Sequence variation in an antibody Fv directed at a sterol-binding domain protein

The starting design is an antibody Fv modelled against a sterol-binding domain protein, with its heavy chain (HC) mainly on a hydrophobic helical patch and its light chain (LC) on neighbouring strands. All structures and binding outcomes here come from computation, not experiment.

Target: MSNNTLEKLKARFNPEAAKGMNEVFQFHFSDAGSYYLNIQDGTLDVQEGEHDDPSVSLSLTTDTLKGIMSGDINGMTAFMTGKLKATGNVMLATKLTSLFPSE

Starting design: VH: QVQLQQSGPRLVRPSQTLSLTCAISGDSITAAGISWSWIRQSPSRGLEWLGRTFYVSRWHNDYAVSVKSRITVNPDTSRNQFTLQLNSVTPEDTALYYCARVNALKNMIDIWGQGTLVTVSS VL: QSALTQPASVSGSPGQSITISCTGTSSDSHIIEFVSWYQQHPDKAPKVLLYEATKRASGVSSRFSGSKSGNTASLTISGLQAEDQADYHCSSLGNGPDIVFGGGTKLTVL

Backbone model:
Amino acid sequence: MSNNTLEKLKARFNPEAAKGMNEVFQFHFSDAGSYYLNIQDGTLDVQEGEHDDPSVSLSLTTDTLKGIMSGDINGMTAFMTGKLKATGNVMLATKLTSLFPSE
Amino acid sequence: QVQLQQSGPRLVRPSQTLSLTCAISGDSITAAGISWSWIRQSPSRGLEWLGRTFYVSRWHNDYAVSVKSRITVNPDTSRNQFTLQLNSVTPEDTALYYCARVNALKNMIDIWGQGTLVTVSS
Amino acid sequence: QSALTQPASVSGSPGQSITISCTGTSSDSHIIEFVSWYQQHPDKAPKVLLYEATKRASGVSSRFSGSKSGNTASLTISGLQAEDQADYHCSSLGNGPDIVFGGGTKLTVL
């Protein structure tokens, strides 16, 4: 994932949607590296690498993530068709659009 | 509880179509987070996923590359069942066939049918 | 060709613990996070034991446990019993919608 993509993600973060949320989203990009988002009660920390105990792990391409966040790709369809693979608390993936809304 | 009951012929001649049916009780074929698969087992290839059907806003199908040109999996909502059709069979399609309920949210195959041994022979 | 490698056979005596490995073949794959384990007695359908590498399916004895390290998931059976004699299969997600299986491991209880 390029630095530009990470900065766009940080800029889109909605602290209000993250109130009361204490979750770690692990991302494994097949076309990039691994990153995790540590969301703690309205705050966001983005790190490269693997977290020891993520709430949910998501495997996808960066283009699929962009499509899901923009609404161009239905997240549940991406999940069921295998464009998005997930372990753990998979329903947390449905919150990505509220946590990172498009303009 | 949820049960899967298979039916269909056990002997099929080469070049014909293998057809099996899996009837679902205790669950709906449109259940969220669930897909419905066919899997076969042979001594030479072990367990082999063939394809699936599932419902999210519409019906979807996915098939293994090895059989994609010959396979169809059809849901039947009114009978709460799904079928396997495998065209142009050869003796290499001889196997024990299972239908299966896959819980996609847990990434596991949680319910298997009883199995149907299908022999492809002249 | 299977993307998951299992030993062809393992054996143990009653009361012992045994471990069956399931190794992915891609260094860049997180396939092991999706591993599920199935027990299959002769002439029976497989039955799920574990999912997501370490979680037990409902109703499965705590004698069955899972672990993962690197690109290997492992099934451990503690307090081995005669009825544990069966074939054991690992499974995970492949590319796209595919489900992939290991070659299976025959467990013999001595």

Numbering is sequential along each chain; binder residues are marked HC or LC, and unmarked residues belong to the target. CDR-H2 and CDR-H3 cover Met76, Phe79, Met80, Thr81 and Val90, while the LC loops meet His28 and the stretch from Lys85 to Gly88. This design is the initial running best.

1. HC Phe54, which lies against Met80 and Thr81, is mutated to Trp. The mutant is predicted to bind more weakly. It cannot be placed reliably on the target, but the indole may be too bulky for this site.

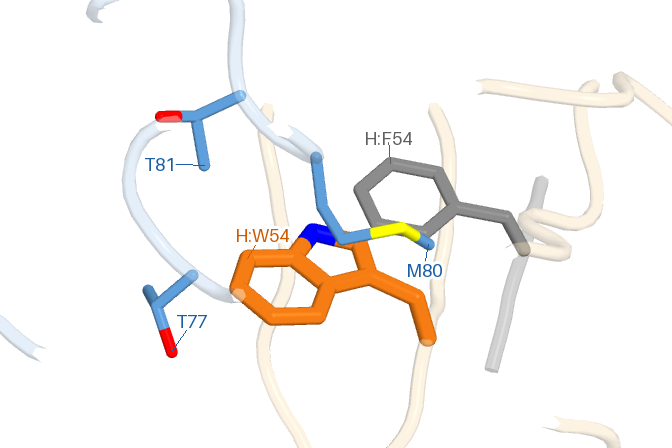
HC Phe54 to Trp beside Thr77, Met80 and Thr81, with the old side chain gray, the new one orange and target residues blue. Only one of the repeated predictions is pictured each time, with dashes for its possible hydrogen bonds; some don't hold up in repeat predictions, and the text doesn't count them.

2. HC Leu105 to Trp, HC Asn107 to Phe and LC His30 to Ser replace residues that respectively contact Phe79 and Val90, hydrogen-bond to the Ala86 backbone, and rest on His28. Predicted affinity is lower. The new contacts are uncertain, although Phe cannot supply the amide's hydrogen bond, which may contribute.

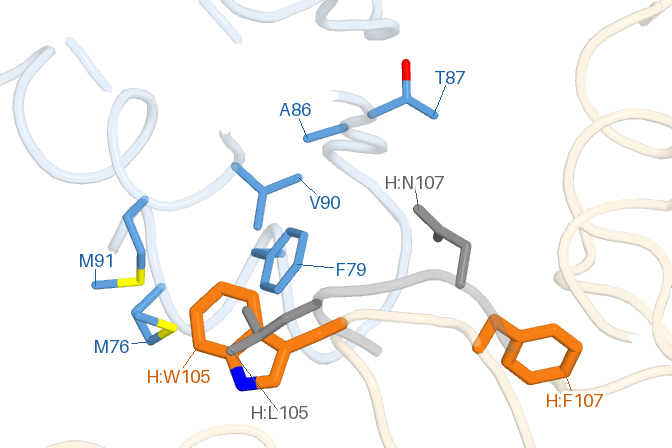
HC Leu105 to Trp and HC Asn107 to Phe near Phe79, Ala86 and Val90.

3. HC Leu105 to Gly removes the side chain lying on Phe79 and Val90, while LC His30 to Asn alters the partner of His28. The pair is expected to reduce affinity. No dependable pose emerges; lost packing and a more flexible CDR-H3 are plausible causes.

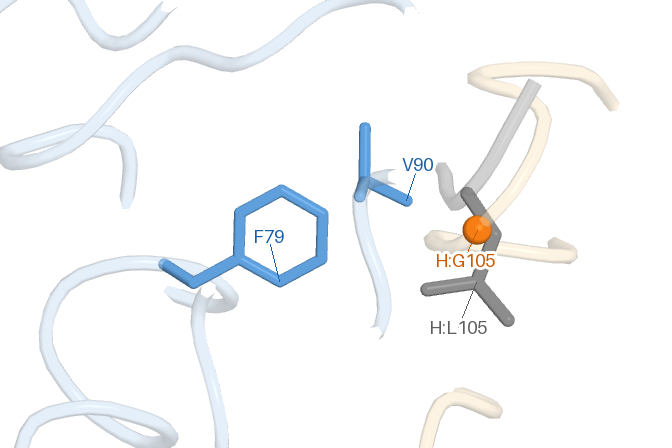
HC Leu105 to Gly beside Phe79 and Val90.

4. LC Leu93 to Gly, LC Gly94 to Trp and LC Asn95 to Ser remodel the loop that meets Lys85 through packing, a backbone hydrogen bond and a glancing contact, respectively. Predicted affinity decreases. The binding geometry is unresolved, but moving a glycine could change the loop's shape.

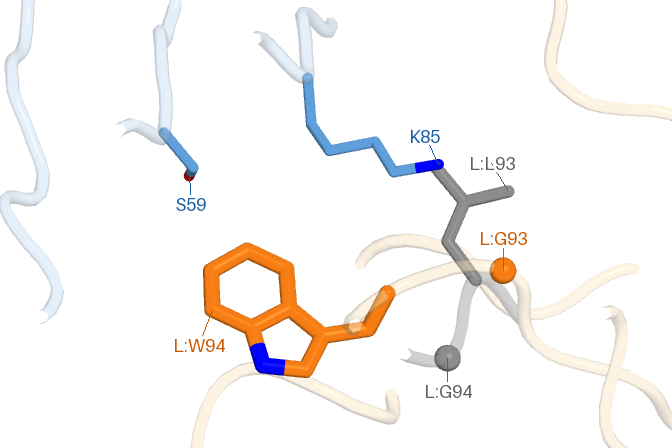
LC Gly94 to Trp and LC Leu93 to Gly near Ser59 and Lys85.

5. HC Arg52, hydrogen-bonded to the Met80 backbone, becomes Leu, and HC Phe54, on Met80 and Thr81, becomes Tyr. This mutant is predicted to bind more weakly. Its placement is uncertain, though leucine's inability to replace the arginine's hydrogen bond may matter.

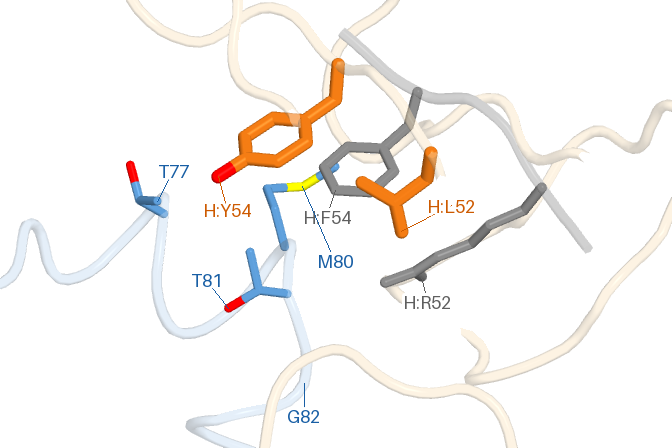
HC Phe54 to Tyr and HC Arg52 to Leu around Met80 and Thr81.

6. HC Ala104, against Phe79 and Met80, becomes Phe, together with HC Ser35 to Arg and LC Asn95 to Gln, at positions that graze Met80 and Lys85, respectively. Predicted affinity is lower, with no reliable pose. Two much larger side chains might crowd Met80.

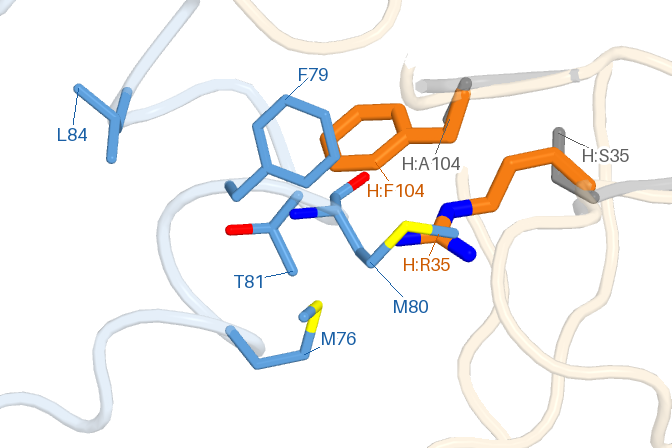
HC Ala104 to Phe and HC Ser35 to Arg, overlaid on the earlier pose near Phe79 and Met80.

7. LC Phe34, which covers Lys85, Ala86 and Thr87, becomes Tyr. It is accompanied by LC Glu33 to Tyr, at the fringe of His28, Ser57 and Thr87, and LC Pro97 to Leu, at the fringe of Thr81. The combination is expected to reduce affinity. Without trustworthy contacts, the cause remains open.

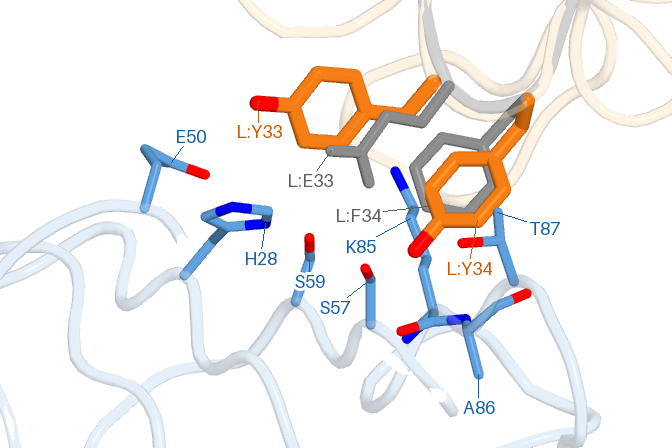
LC Phe34 to Tyr and LC Glu33 to Tyr, overlaid on the earlier pose near His28, Lys85 and Thr87.

8. HC Phe54 to Asp replaces the ring on Met80 and Thr81, and HC His60 to Leu changes a residue that skims Thr77 and Thr81. Predicted affinity decreases. The complex is poorly defined, but a charge beside the nonpolar methionine is probably unfavorable.

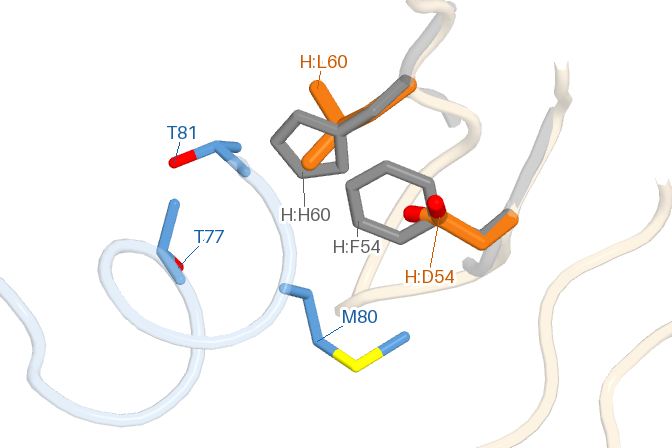
HC Phe54 to Asp and HC His60 to Leu, overlaid on the earlier pose near Thr77, Met80 and Thr81.

9. LC Leu93, in contact with Lys85, is mutated to Phe. The mutant is predicted to bind more weakly. Its orientation is unsettled; a rigid ring may fit this part of CDR-L3 less well than an aliphatic chain.

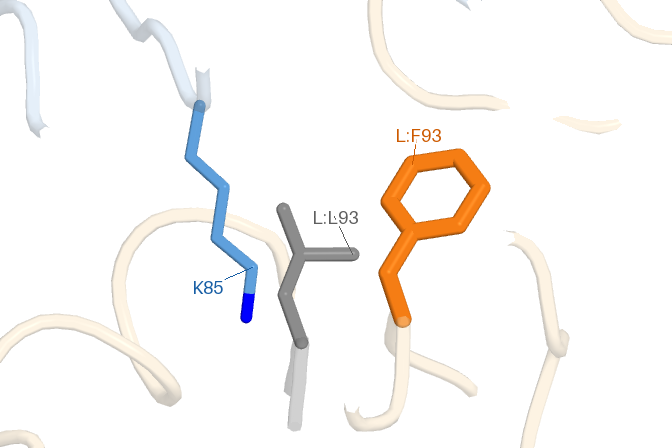
LC Leu93 to Phe beside Lys85.

10. HC Val56 to Ala, HC Leu105 to Trp and LC Leu93 to Ile alter contacts with Met76, with Phe79 and Val90, and with Lys85, respectively. Predicted affinity is essentially unchanged, so the starting design remains the running best. The indole additionally reaches Met76, Met91 and Thr94, and HC Ser57 hydrogen-bonds to Asn74. However, LC Ile93 only grazes Lys85, LC Gly94 loses its hydrogen bond and LC Phe34 leaves Ala86, so gains and losses may cancel.

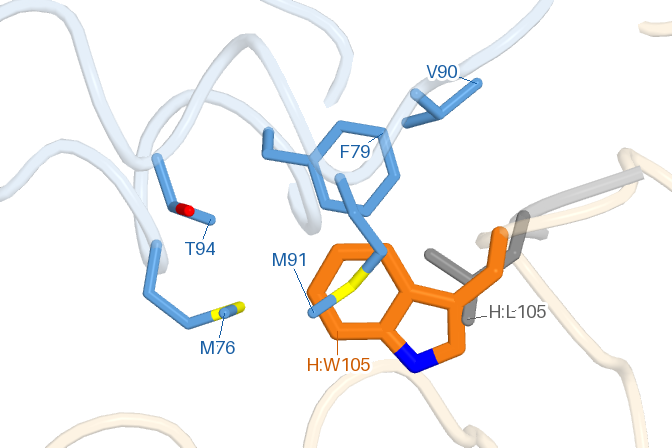
HC Leu105 to Trp among Met76, Phe79, Val90, Met91 and Thr94.

11. LC His30, which rests on His28, is mutated to Arg. The mutant is predicted to bind more tightly and becomes the running best. Arginine keeps that packing, hydrogen-bonds to His28 and forms a salt bridge with Glu50. Its length and positive charge probably let it engage a carboxylate that histidine leaves unused.

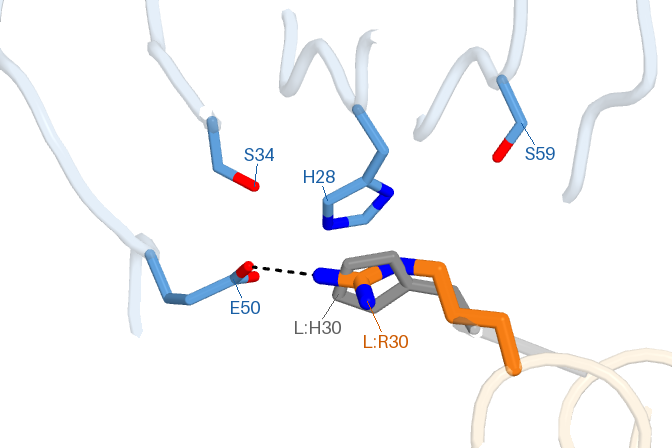
LC His30 to Arg near His28 and Glu50.

12. LC Gly94, whose backbone hydrogen-bonds to Lys85, becomes Trp, and LC Asn95, now without a stable target contact, becomes Ser. Predicted affinity increases greatly, and both mutations are carried forward. LC Trp94 retains the hydrogen bond and lies against Ser59 and Lys85; LC Ser95 only brushes Lys85, and LC Leu93 loses its packing there. The indole's cover over the lysine's aliphatic stem is a likely contributor, although neither mutation is tested alone. The contrast with mutant 4 suggests that LC Leu93 to Gly is harmful, but that mutant also lacks LC Arg30.

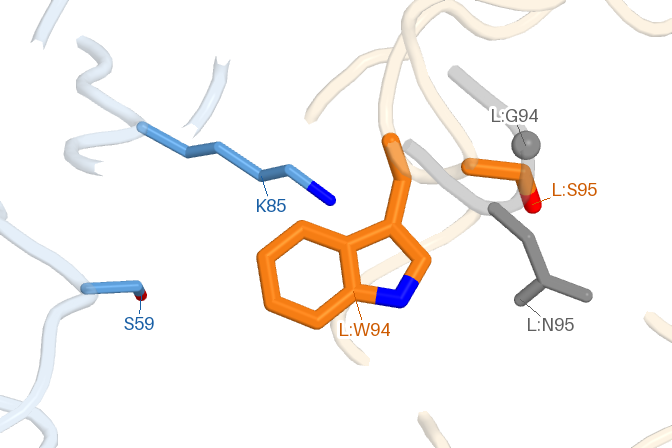
LC Gly94 to Trp and LC Asn95 to Ser near Ser59 and Lys85, with the old binder overlaid on the new pose.

13. HC Gly33, marginally touching Met80, becomes Ala; HC Ala104, on Phe79 and Met80, becomes Lys; and LC Phe34, over Lys85 through Thr87, becomes Tyr. Predicted affinity is higher, and all three join the running best. HC Ala33 skims Phe79 and Met80, HC Lys104 preserves the packing on both, and LC Tyr34 adds a hydrogen bond to the Ala86 backbone while keeping its ring contacts. That bond may help, but its effect is not isolated, and the same mutation occurs in the less favorable mutant 7.

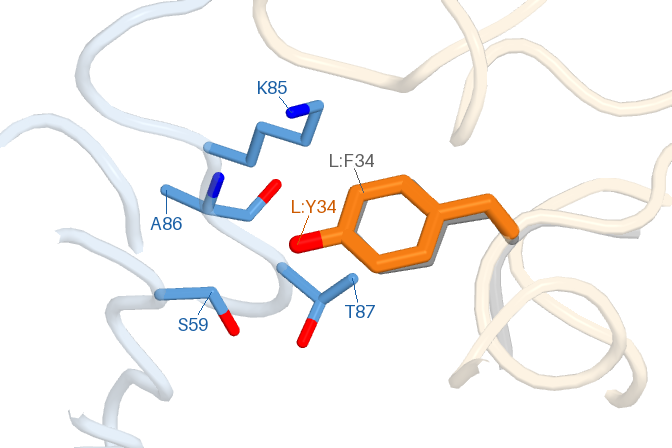
LC Phe34 to Tyr beside Lys85, Ala86 and Thr87.

14. HC Leu105, against Phe79 and Val90, is mutated to Ala. Predicted affinity is about the same, and the running best keeps leucine. Alanine makes only faint contact with Phe79, Gly88 and Val90, but a new hydrogen bond from HC Lys104 to the Phe79 backbone may compensate.

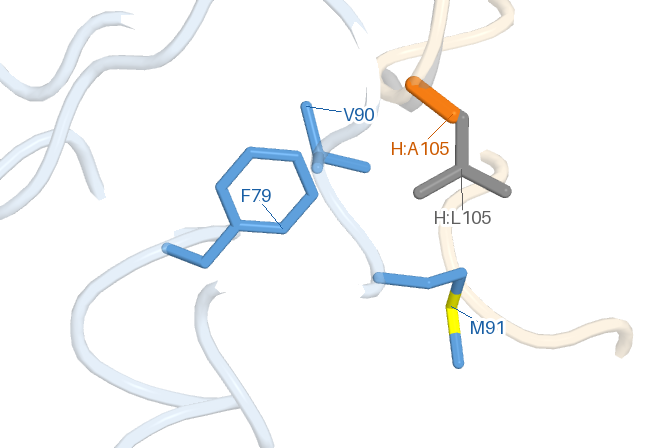
HC Leu105 to Ala near Phe79, Val90 and Met91.

15. HC Val56, now contacting Met76, Thr77 and Met80, becomes Leu, while HC Leu105, on Phe79 and Val90, becomes Val. Predicted affinity hardly changes, and neither mutation is retained. HC Leu56 keeps the same partners, and the sparser contacts of HC Val105 may again be offset by HC Lys104 bonding to the Phe79 backbone.

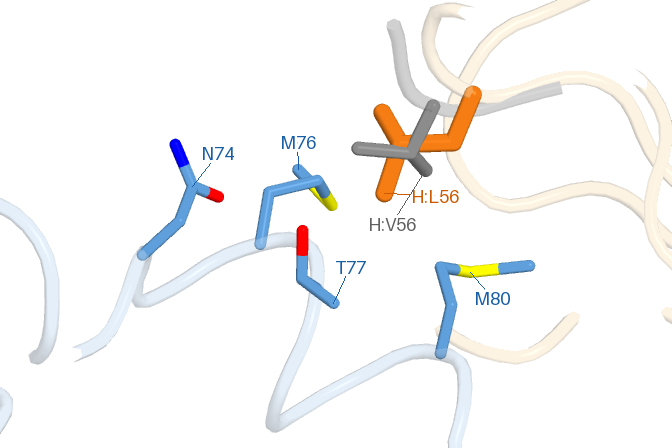
HC Val56 to Leu beside Met76, Thr77 and Met80.

16. HC Lys104, on Phe79 and Met80, becomes His, and LC Arg30, bonded to His28 and Glu50, becomes Trp. The mutant is predicted to bind more weakly. Both positions keep their packing, but the His28 hydrogen bond and Glu50 salt bridge disappear. That loss is the likeliest explanation, though the HC mutation may contribute.

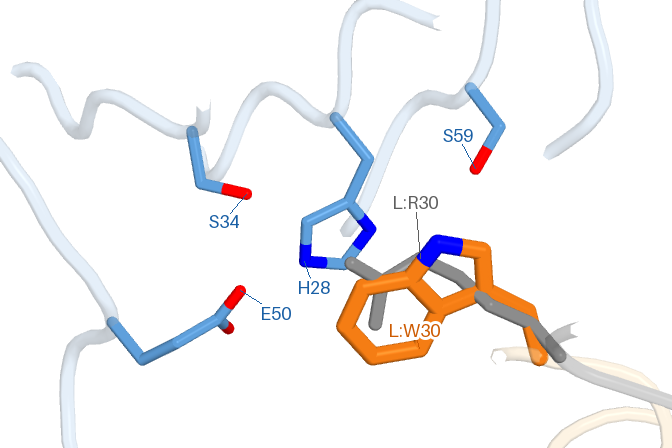
LC Arg30 to Trp near His28 and Glu50.

17. LC Glu33, in light contact with His28 and Thr87, is mutated to Tyr. Predicted affinity decreases. Tyrosine merely brushes Glu50 and Thr87, so the contacts do not explain the result.

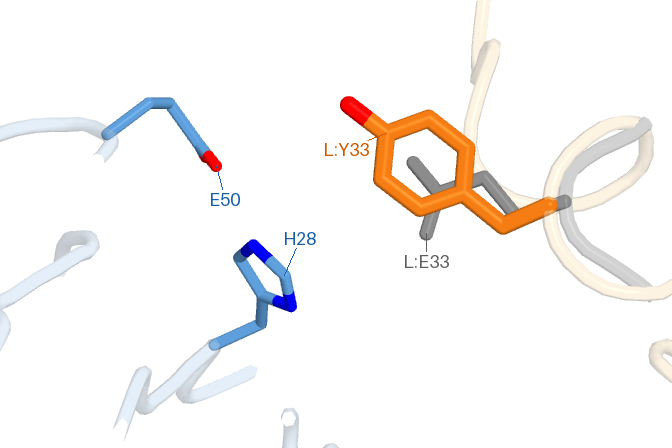
LC Glu33 to Tyr near His28 and Glu50.

The best design overall is mutant 13, which is predicted to bind far more tightly than the start and has a confidently modelled interface. It carries HC Gly33 to Ala, HC Ala104 to Lys, LC His30 to Arg, LC Phe34 to Tyr, LC Gly94 to Trp and LC Asn95 to Ser.

Final design: VH: QVQLQQSGPRLVRPSQTLSLTCAISGDSITAAAISWSWIRQSPSRGLEWLGRTFYVSRWHNDYAVSVKSRITVNPDTSRNQFTLQLNSVTPEDTALYYCARVNKLKNMIDIWGQGTLVTVSS VL: QSALTQPASVSGSPGQSITISCTGTSSDSRIIEYVSWYQQHPDKAPKVLLYEATKRASGVSSRFSGSKSGNTASLTISGLQAEDQADYHCSSLWSGPDIVFGGGTKLTVL

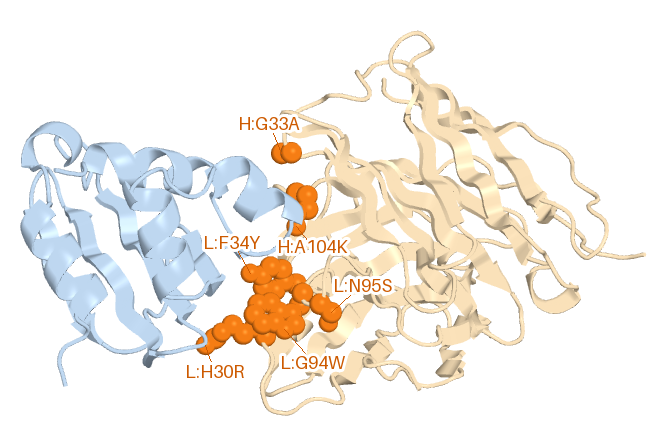
The final complex, with the target pale blue, the binder pale orange and side chains that differ from the start as orange spheres.

On the target's strands, the predictions favor a long, positive side chain at LC position 30, where Arg engages His28 and nearby Glu50. They also favor, as parts of combined mutations, LC Trp94 over Ser59 and Lys85 and LC Tyr34 along Lys85 through Thr87. On the helical patch, HC Phe54 and an aliphatic residue at HC position 56 supply nonpolar packing, with HC Lys104 on Phe79 and Met80. HC position 105 accepts several nonpolar sizes where other contacts adjust. HC Arg52, HC Asn107 and LC Glu52 provide hydrogen bonds to the target's backbone.

The predictions argue against Trp at HC position 54, Phe at LC position 93 and Tyr at LC position 33. Less directly, they disfavor combinations that replace hydrogen-bonding side chains with hydrophobic ones, put a negative charge at HC position 54, or reduce HC Leu105 or LC Leu93 to glycine.